A broad face of β-strands poses a problem of fit and solvation: a binder must cover exposed aromatic rings while accommodating the charged and polar groups between them. Such was the site on this target, a YwqK family antitoxin of a toxin-antitoxin system from a Flavobacteriales bacterium.

Target sequence: MKTIAQQINWDFKANGRLEIKDKNGNQIYTEGSSGYWEKWKCNSQGKVIYHEYSDGFWTKSEYDSNGNEIYWENSEGFWVKREYDSQGNRIYYEFSDGKIIDNRPKSCEDKEIEIDGVKYKLTKV

Starting nanobody: QVQLQESGGGLVQPGGSLRLSCAASGSVDSSSIFGWYRQDPGKGRELVALIYPAGSTRYAGSVKGRFTISRDNAKNTVYLEMSSLKPEDTAVYYCNAFVFPPGVPAQQFWGQGTQVTVSS

The two are predicted to dock like this:
């Protein structure tokens, strides 16, 4: 399969590396004269959700509504999950190989909930 | 920020052995993924080995059984033990890290590379 630079007869000597950006200025492709390339896909906020290398290695990312990364996975099946408090501090990591770093509240009394735009703390009964 | 500094490359005969080291500094810790990549001047960069936070490892098929990745968290250093070296292993070897900092996506960092040459 031809790379993008090969398909368009890109002249690396005259132009340097091939770089492509989307309409919002995010880099979505790069290629060097060796045939090495990388490509990205971004969400509507410009955050990378997919990254692929020319050797077939890839990563995927997912984000919460605040833009914090909550999931990362690579093509080897390794993944990382992260959780954040309401202030954006990371309070939990879980790694697919069994490592856990857990600073979450021990009980529901430390958790916040939101009802009609008002935040409450749960109290142990 | 993360800085990665490779060392241990050199010239070796076929069948020989080398140990590469990668000293990491900055915001790396035991939650980081480390790896080694190599780039042959006539070819693209290829994954050689990865070591994950709990110690599990992954190797390219071309080096499996000959190379061993390991890490010393106390020294923030990653190693690649290379044995039974072949001329095809000739490349610049790059240390790599994925880090998972608070509030930002996973970040990837690269070292400057160390040359390994396998020839008579």
């Amino acid at each position: 399969m031809k790379t993008i630079a090969q398909q368009i007869n890109w002249d690396f000597k005259a132009n340097g590396r091939l770089e492509i950006k989307d309409k919002n200025g995010n880099q979505i492709y790069t290629e060097g004269s060796s045939g090495y390339w990388e490509k990205w896909k971004c969400n509507s906020q410009g955050k990378v959700i997919y990254h692929e290398y020319s050797d077939g290695f890839w990563t995927k990312s997912e984000y919460d509504s605040n833009g914090n990364e909550i999931y990362w996975e690579n093509s080897e099946g390794f993944w990382v999950k992260r959780e954040y408090d309401s202030q954006g501090n990371r309070i939990y990591y879980e790694f697919s190989d069994g490592k856990i770093i857990d600073n979450r509240p021990k009980s529901c009394e430390d958790k916040e909930i939101e009802i009609d735009g008002v935040k409450y703390k749960l109290t142990k009964v | 920020q993360v800085q990665l500094q490779e060392s241990g490359g050199g010239l070796v005969q076929p069948g020989g052995s080398l140990r590469l080291s990668c000293a990491a500094s900055g915001s790396v810790d035991s939650s980081s993924i480390f790896g080694w990549y190599r780039q042959d001047p006539g070819k693209g960069r290829e994954l050689v080995a990865l070591i994950y936070p709990a110690g599990s490892t992954r190797y390219a098929g071309s080096v499996k059984g000959r190379f061993t990745i390991s890490r010393d968290n106390a020294k923030n250093t990653v190693y690649l033990e290379m044995s039974s070296l072949k001329p095809e292993d000739t490349a610049v070897y790059y240390c790599n890290a994925f880090v998972f900092p608070p509030g930002v996506p996973a970040q990837q960092f690269w070292g400057q590379g160390t040359q390994v040459t396998v020839s008579s």

Residues are numbered sequentially along each chain, without an antibody numbering scheme. All structures and effects on binding were computed, and none was measured.

In the starting model, the binder's CDR1 lay against target Trp72, Phe78, Tyr93 and Phe95. CDR2 reached target Glu76, Asp97 and Lys99, while CDR3 stretched from target Tyr53 to Arg90.

## Design 1: Y52F and G55D

Binder Tyr52 hydrogen-bonded to target Asn74 and rested on Phe78, while binder Gly55 grazed target Asp97. With Y52F and G55D, the design ranked lower than the start, which remained the running best. No reliable pose emerged. Losing the hydroxyl or placing a carboxylate near target Asp97 could each have been responsible.

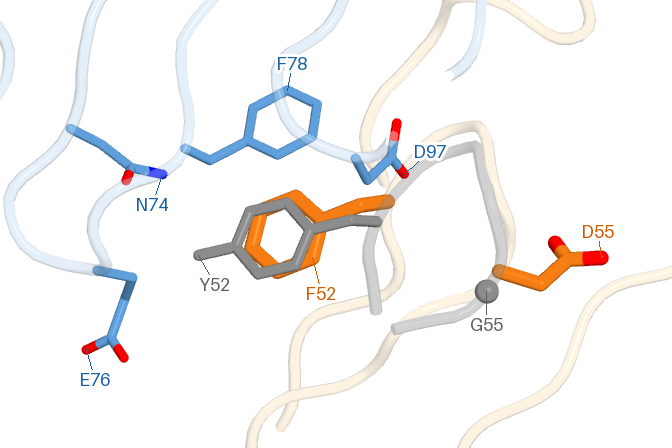
Y52F and G55D near target Asn74, Glu76, Phe78 and Asp97, with old side chains gray, new ones orange and target residues blue. These views use one predicted model apiece and draw its polar contacts as dashes; the text follows the consensus of the predictions, so the two can differ.

## Design 2: S31N

In CDR1, S31N replaced a serine lying against target Tyr93 and Phe95. The substitution was predicted to be helpful and was carried forward. Asn31 retained the contact with target Phe95 and hydrogen-bonded to Lys99, which lost its packing against binder Pro53. The longer reach of the amide probably explained the gain.

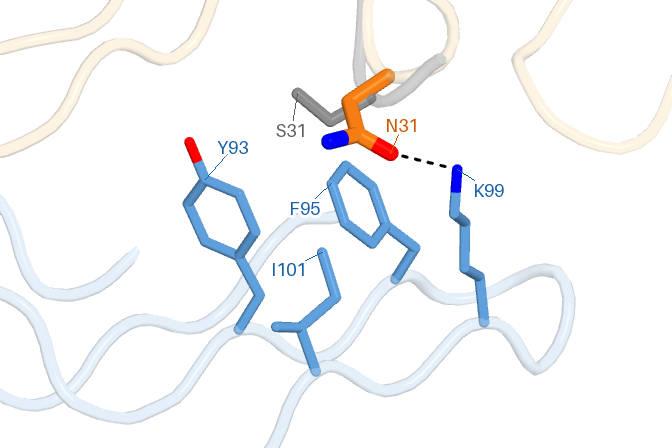
S31N beside target Tyr93, Phe95, Lys99 and Ile101.

## Design 3: F100M

Phe100 of CDR3 nestled against target Trp72, Val80 and Tyr93, with backbone hydrogen bonds to Arg90 and Tyr93. F100M ranked far lower than the running best and was dropped. The binder could not be placed with confidence, suggesting that a flexible thioether was a poor substitute for a flat ring among aromatic neighbors.

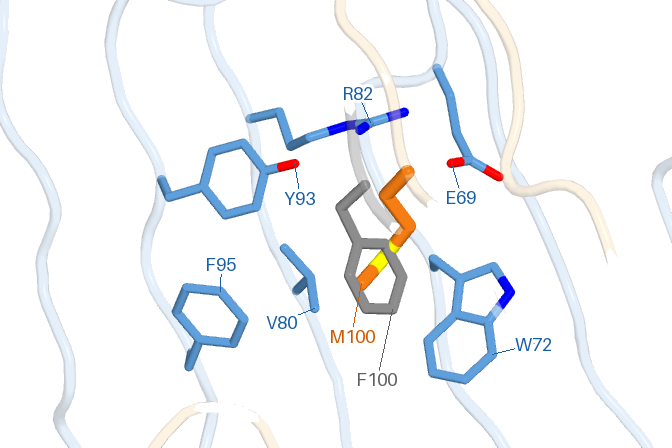
F100M among target Trp72, Val80, Arg82, Tyr93 and Phe95.

## Design 4: S56T

S56T added a methyl group to a CDR2 serine with no consistent target contact. The ranking hardly moved, and serine stayed. Threonine found no steady partner either, and packing lost elsewhere (binder Arg58 on target Glu76, binder Phe100 on target Tyr93) carried no evident cost.

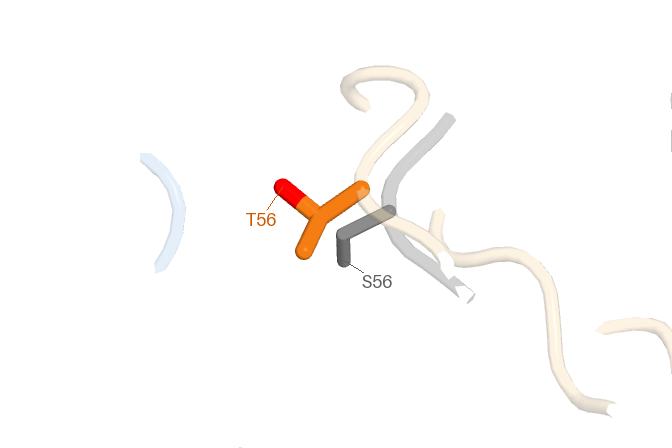
S56T, with no target residue close enough to be drawn.

## Design 5: G103Y

Gly103 of CDR3 only brushed target Asn68, Tyr84 and Gly88. G103Y was predicted to be harmless but was not adopted. The ring met target Asn89, a gain perhaps offset by packing lost at binder Arg45, Arg58 and Phe100.

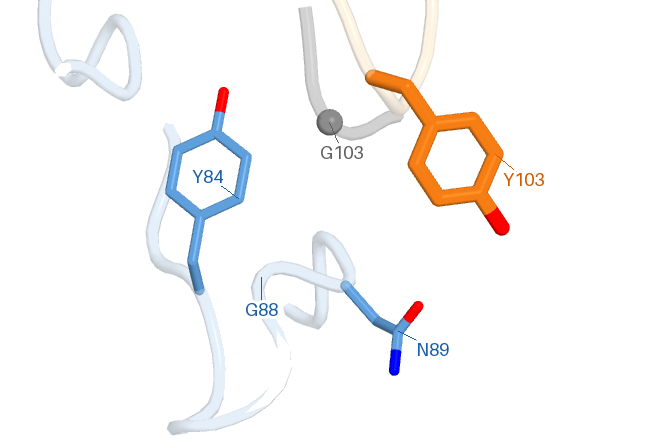
G103Y near target Tyr84, Gly88 and Asn89.

## Design 6: I33A and Q108Y

I33A shortened a CDR1 residue resting on target Trp72 and Phe78, and Q108Y replaced a CDR3 glutamine hydrogen-bonded to target Tyr53. The pair ranked far lower and was discarded. No dependable pose resulted, and lost nonpolar packing could not be separated from possible crowding by the new ring.

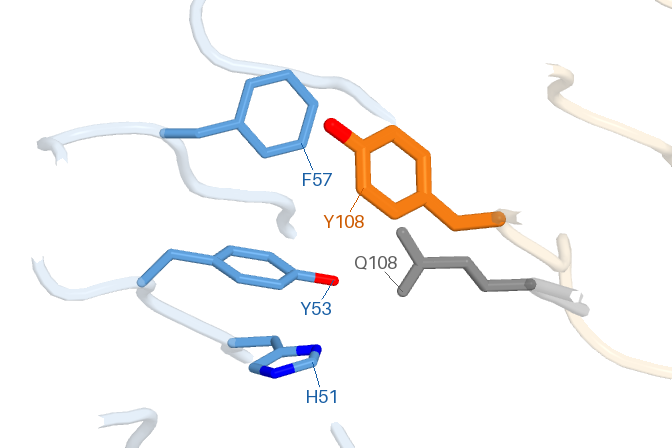
Q108Y beside target His51, Tyr53 and Phe57.

## Design 7: Y52G

Y52G removed the CDR2 side chain that engaged target Asn74 and Phe78. This design ranked higher and became the running best. Glycine itself made little contact, but binder Leu47 and Leu50 now met target Glu76, and Leu50 also reached target Phe78. Binder Pro53 left that ring, and binder Arg58 lost its salt bridge to target Glu76. The tyrosine had plausibly held its neighbors away from the surface, at a cost greater than its own contacts repaid.

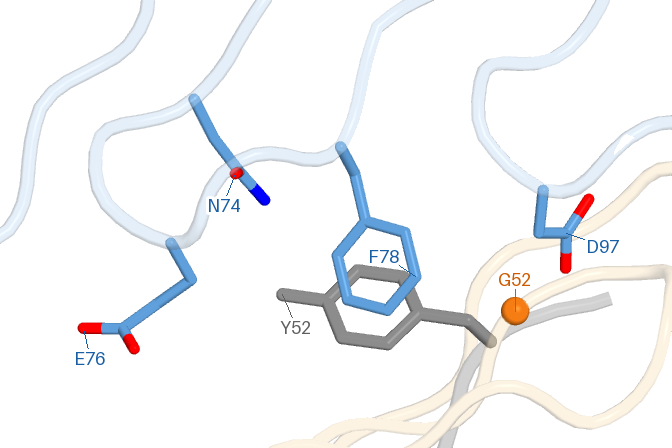
Y52G near target Asn74, Glu76, Phe78 and Asp97.

## Design 8: F100V and P102Y

Binder Phe100 now touched target Trp72, Val80, Arg82, Tyr93 and Phe95, and binder Pro102 leaned on target Arg90. Together, F100V and P102Y were predicted to be very harmful, and neither was kept. The pose was uncertain. Valine was probably too short to fill the ring's place, although the tyrosine may have contributed.

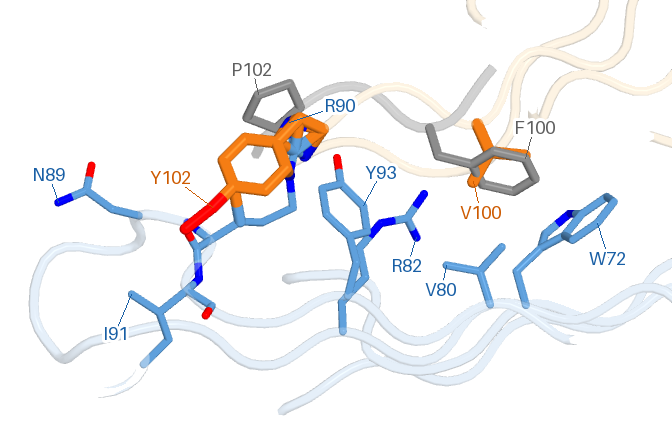
F100V and P102Y with target Trp72, Val80, Arg82, Arg90 and Tyr93.

## Design 9: F34V and A54L

F34V changed a CDR1 residue without steady target contacts, while A54L enlarged a CDR2 alanine that met target Asp97 through packing and a backbone hydrogen bond. The design ranked higher, and both substitutions entered the running best. Leu54 preserved those contacts and extended to target Gly98 and Lys99. This added packing was a plausible cause, but an indirect effect of binder Val34 could not be excluded.

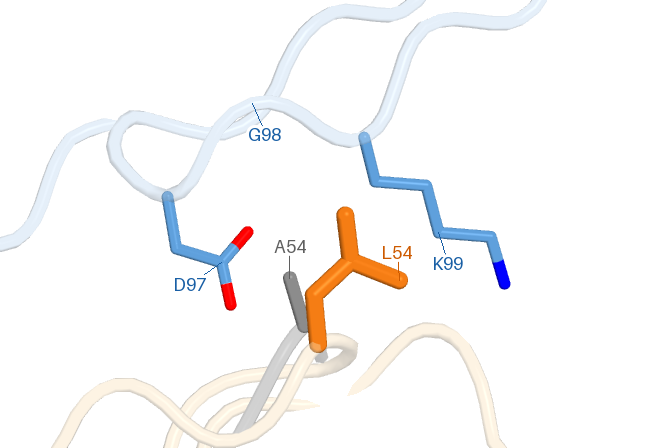
A54L beside target Asp97, Gly98 and Lys99.

## Design 10: P102R and P105L

Two CDR3 prolines were exchanged: P102R next to target Arg90, and P105L next to target Tyr63 and Glu69. The result ranked far lower, so both prolines stayed. Arg102 merely skimmed target Asn89 and Arg90, and Leu105 held only target Tyr63. Charge repulsion or a less rigid loop might have explained the loss.

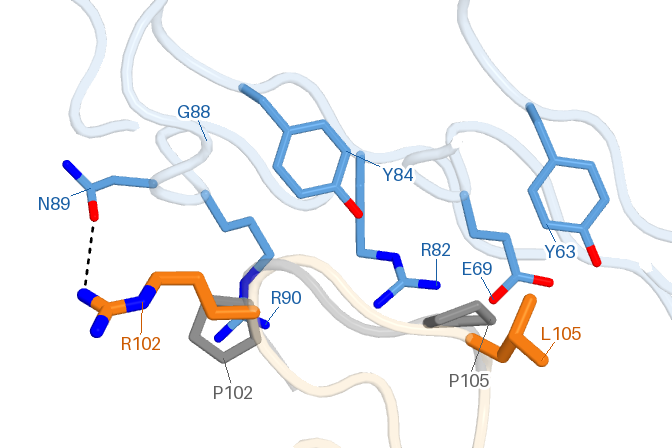
P102R and P105L with target Tyr63, Glu69, Asn89 and Arg90.

## Design 11: G52S

G52S put a small side chain where the binder's glycine scarcely reached target Phe78 and Asp97. It ranked level with the running best, which kept glycine. Ser52 touched both residues and hydrogen-bonded to the aspartate, while binder Ser56 lost contact there and binder Asn31 gained a backbone hydrogen bond to target Tyr93. The new bonds may only have repaid the cost of displacing water.

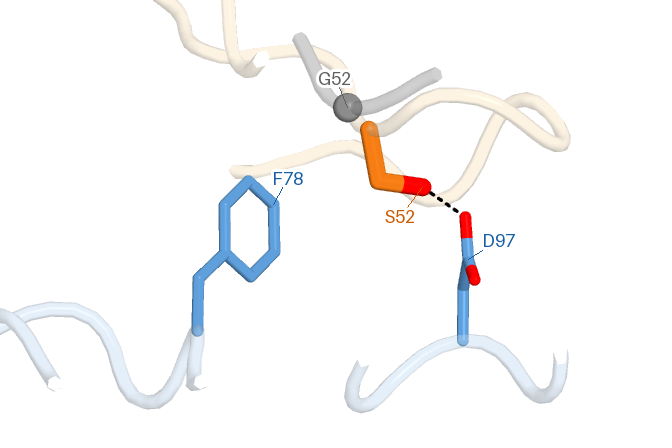
G52S beside target Phe78 and Asp97.

## Design 12: P53L

Pro53 of CDR2 sat against target Phe95 and Lys99. P53L was predicted to be harmful and was set aside. Leucine retained target Lys99 and made a backbone hydrogen bond to Asp97 but lost Phe95. Proline probably supplied both aromatic contact and a useful restraint on the loop.

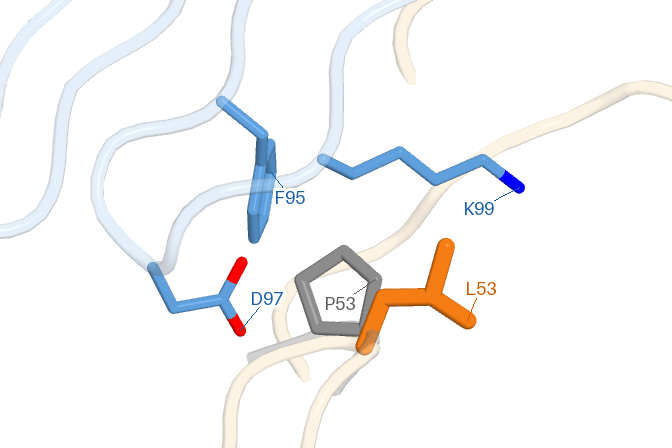
P53L near target Phe95, Asp97 and Lys99.

## Design 13: L50T and F100L

L50T altered a CDR2 leucine covering target Glu76 and Phe78, and F100L replaced the ring lodged among target Trp72, Tyr93 and their neighbors. Ranking far lower, the design was not retained. It gave no trustworthy pose. Loss of the ring fitted the earlier results, though the smaller, polar threonine could also have mattered.

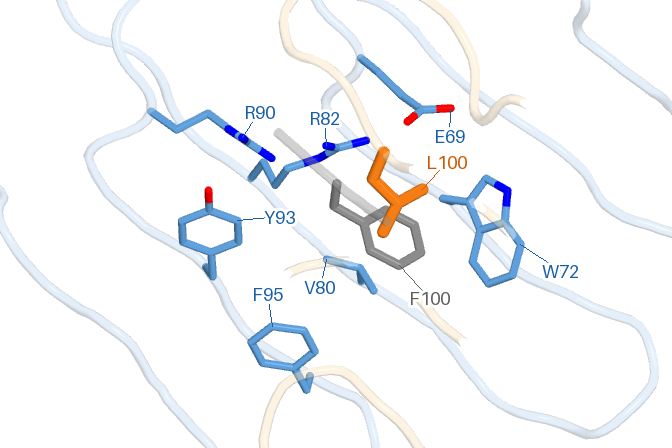
F100L among target Trp72, Val80, Arg82, Tyr93 and Phe95.

## Design 14: F100W

F100W enlarged the same binder ring, at a residue with backbone hydrogen bonds to target Arg82, Arg90 and Tyr93. The substitution was predicted to be strongly harmful, and phenylalanine stayed. Tryptophan touched the same side chains but lost those bonds, and binder Ser56 and Phe98 parted from target Asp97 and Phe57, respectively. Its bulk seemingly pushed the backbone out of register, so aromatic character alone was insufficient.

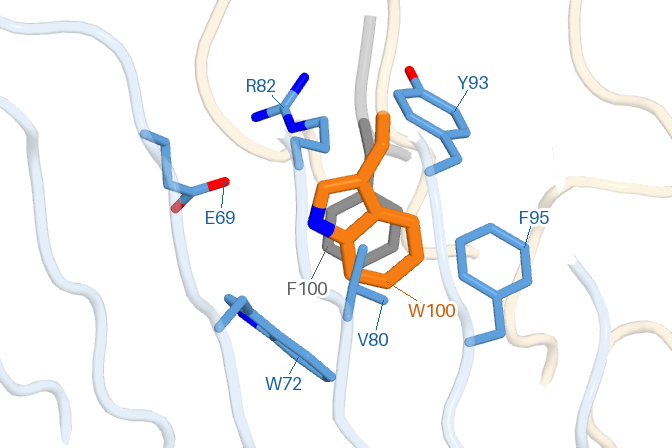
F100W among target Trp72, Val80, Arg82, Tyr93 and Phe95.

## Design 15: P102M

P102M replaced the CDR3 proline resting on target Arg90. It was predicted to be harmless, leaving the running best unchanged. Methionine met target Asn89 instead, and binder Asn31 lost its packing on target Tyr93. Proline thus appeared dispensable here, and its removal alone was unlikely to explain designs 8 and 10.

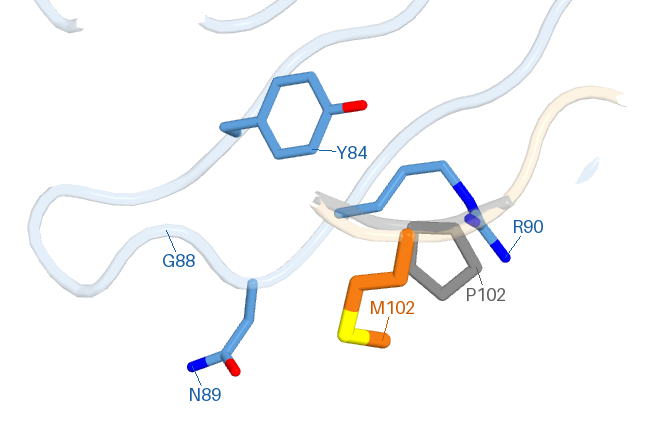
P102M near target Tyr84, Gly88, Asn89 and Arg90.

## Design 16: L54A and G103P

L54A trimmed the binder leucine spanning target Asp97 to Lys99, and G103P replaced a glycine whose backbone hydrogen-bonded to target Tyr84. This combination ranked far lower and was dropped. The pose shifted, leaving Ala54 on target Phe95 and Pro103 just within reach of target Gly46, while binder Asn31, Phe100 and Pro105 lost contacts. Because earlier designs had accommodated alanine, distortion of CDR3 by proline was plausible, though it was not tested alone.

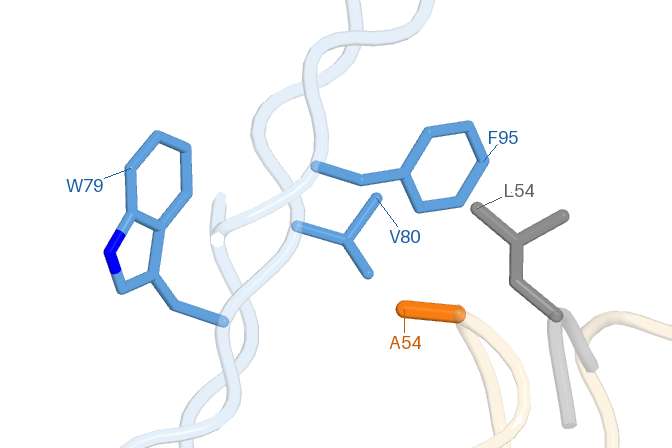
L54A near target Trp79, Val80 and Phe95, with the old binder laid onto the new pose.

## Design 17: I33L

I33L moved the branch point of the CDR1 side chain lying on target Trp72 and Phe78. The ranking was essentially unchanged, and isoleucine stayed. Leucine kept both contacts and added target Phe95, which binder Asn31 and Phe100 relinquished, while Asn31 gained a backbone hydrogen bond to target Tyr93. Packing seemed to have been redistributed without net gain.

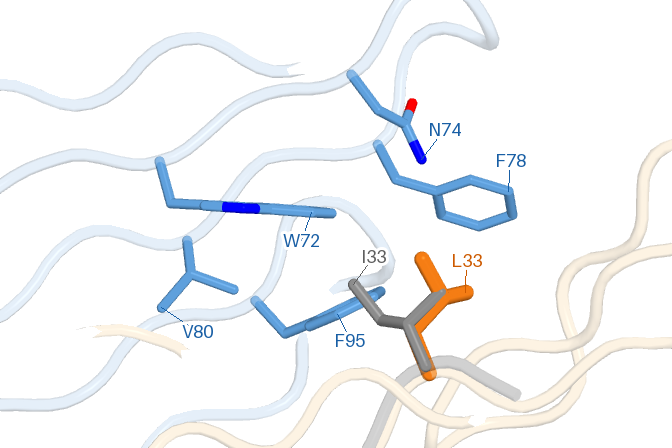
I33L among target Trp72, Asn74, Phe78, Val80 and Phe95.

## The overall best and what the site favored

Design 9, carrying S31N, F34V, Y52G and A54L, was the overall best and ranked far higher than the start, with a confidently predicted interface.

Final sequence: QVQLQESGGGLVQPGGSLRLSCAASGSVDSNSIVGWYRQDPGKGRELVALIGPLGSTRYAGSVKGRFTISRDNAKNTVYLEMSSLKPEDTAVYYCNAFVFPPGVPAQQFWGQGTQVTVSS

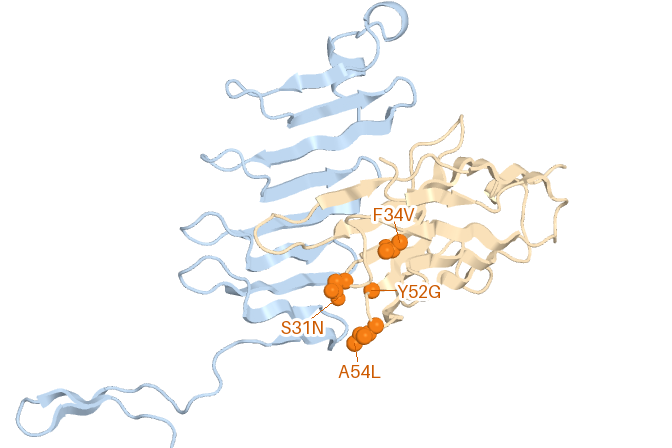
The final complex, with the target pale blue, the binder pale orange and side chains that differ from the start as orange spheres.

Above all, the predictions favored phenylalanine at binder position 100, with its ring among target Trp72, Val80, Arg82, Tyr93 and Phe95 and the surrounding CDR3 backbone hydrogen-bonded to the target. Binder Phe98, never varied, extended this nonpolar contact, as did isoleucine or leucine at position 33. Elsewhere on the binder, they favored asparagine at 31 within reach of target Lys99, glycine or serine at 52 beside Leu50, and proline at 53. Leucine at 54 was favored in company with valine at 34.

Binder positions 56, 102 and 103 tolerated threonine, methionine and tyrosine, respectively, without benefit. The predictions argued against an aliphatic residue or a larger ring at 100, an aromatic ring at 52 and leucine at 53. On the weaker evidence of paired substitutions, they also discouraged proline at 103, shrinking Ile33 or Leu50, and replacing Pro105 or Gln108.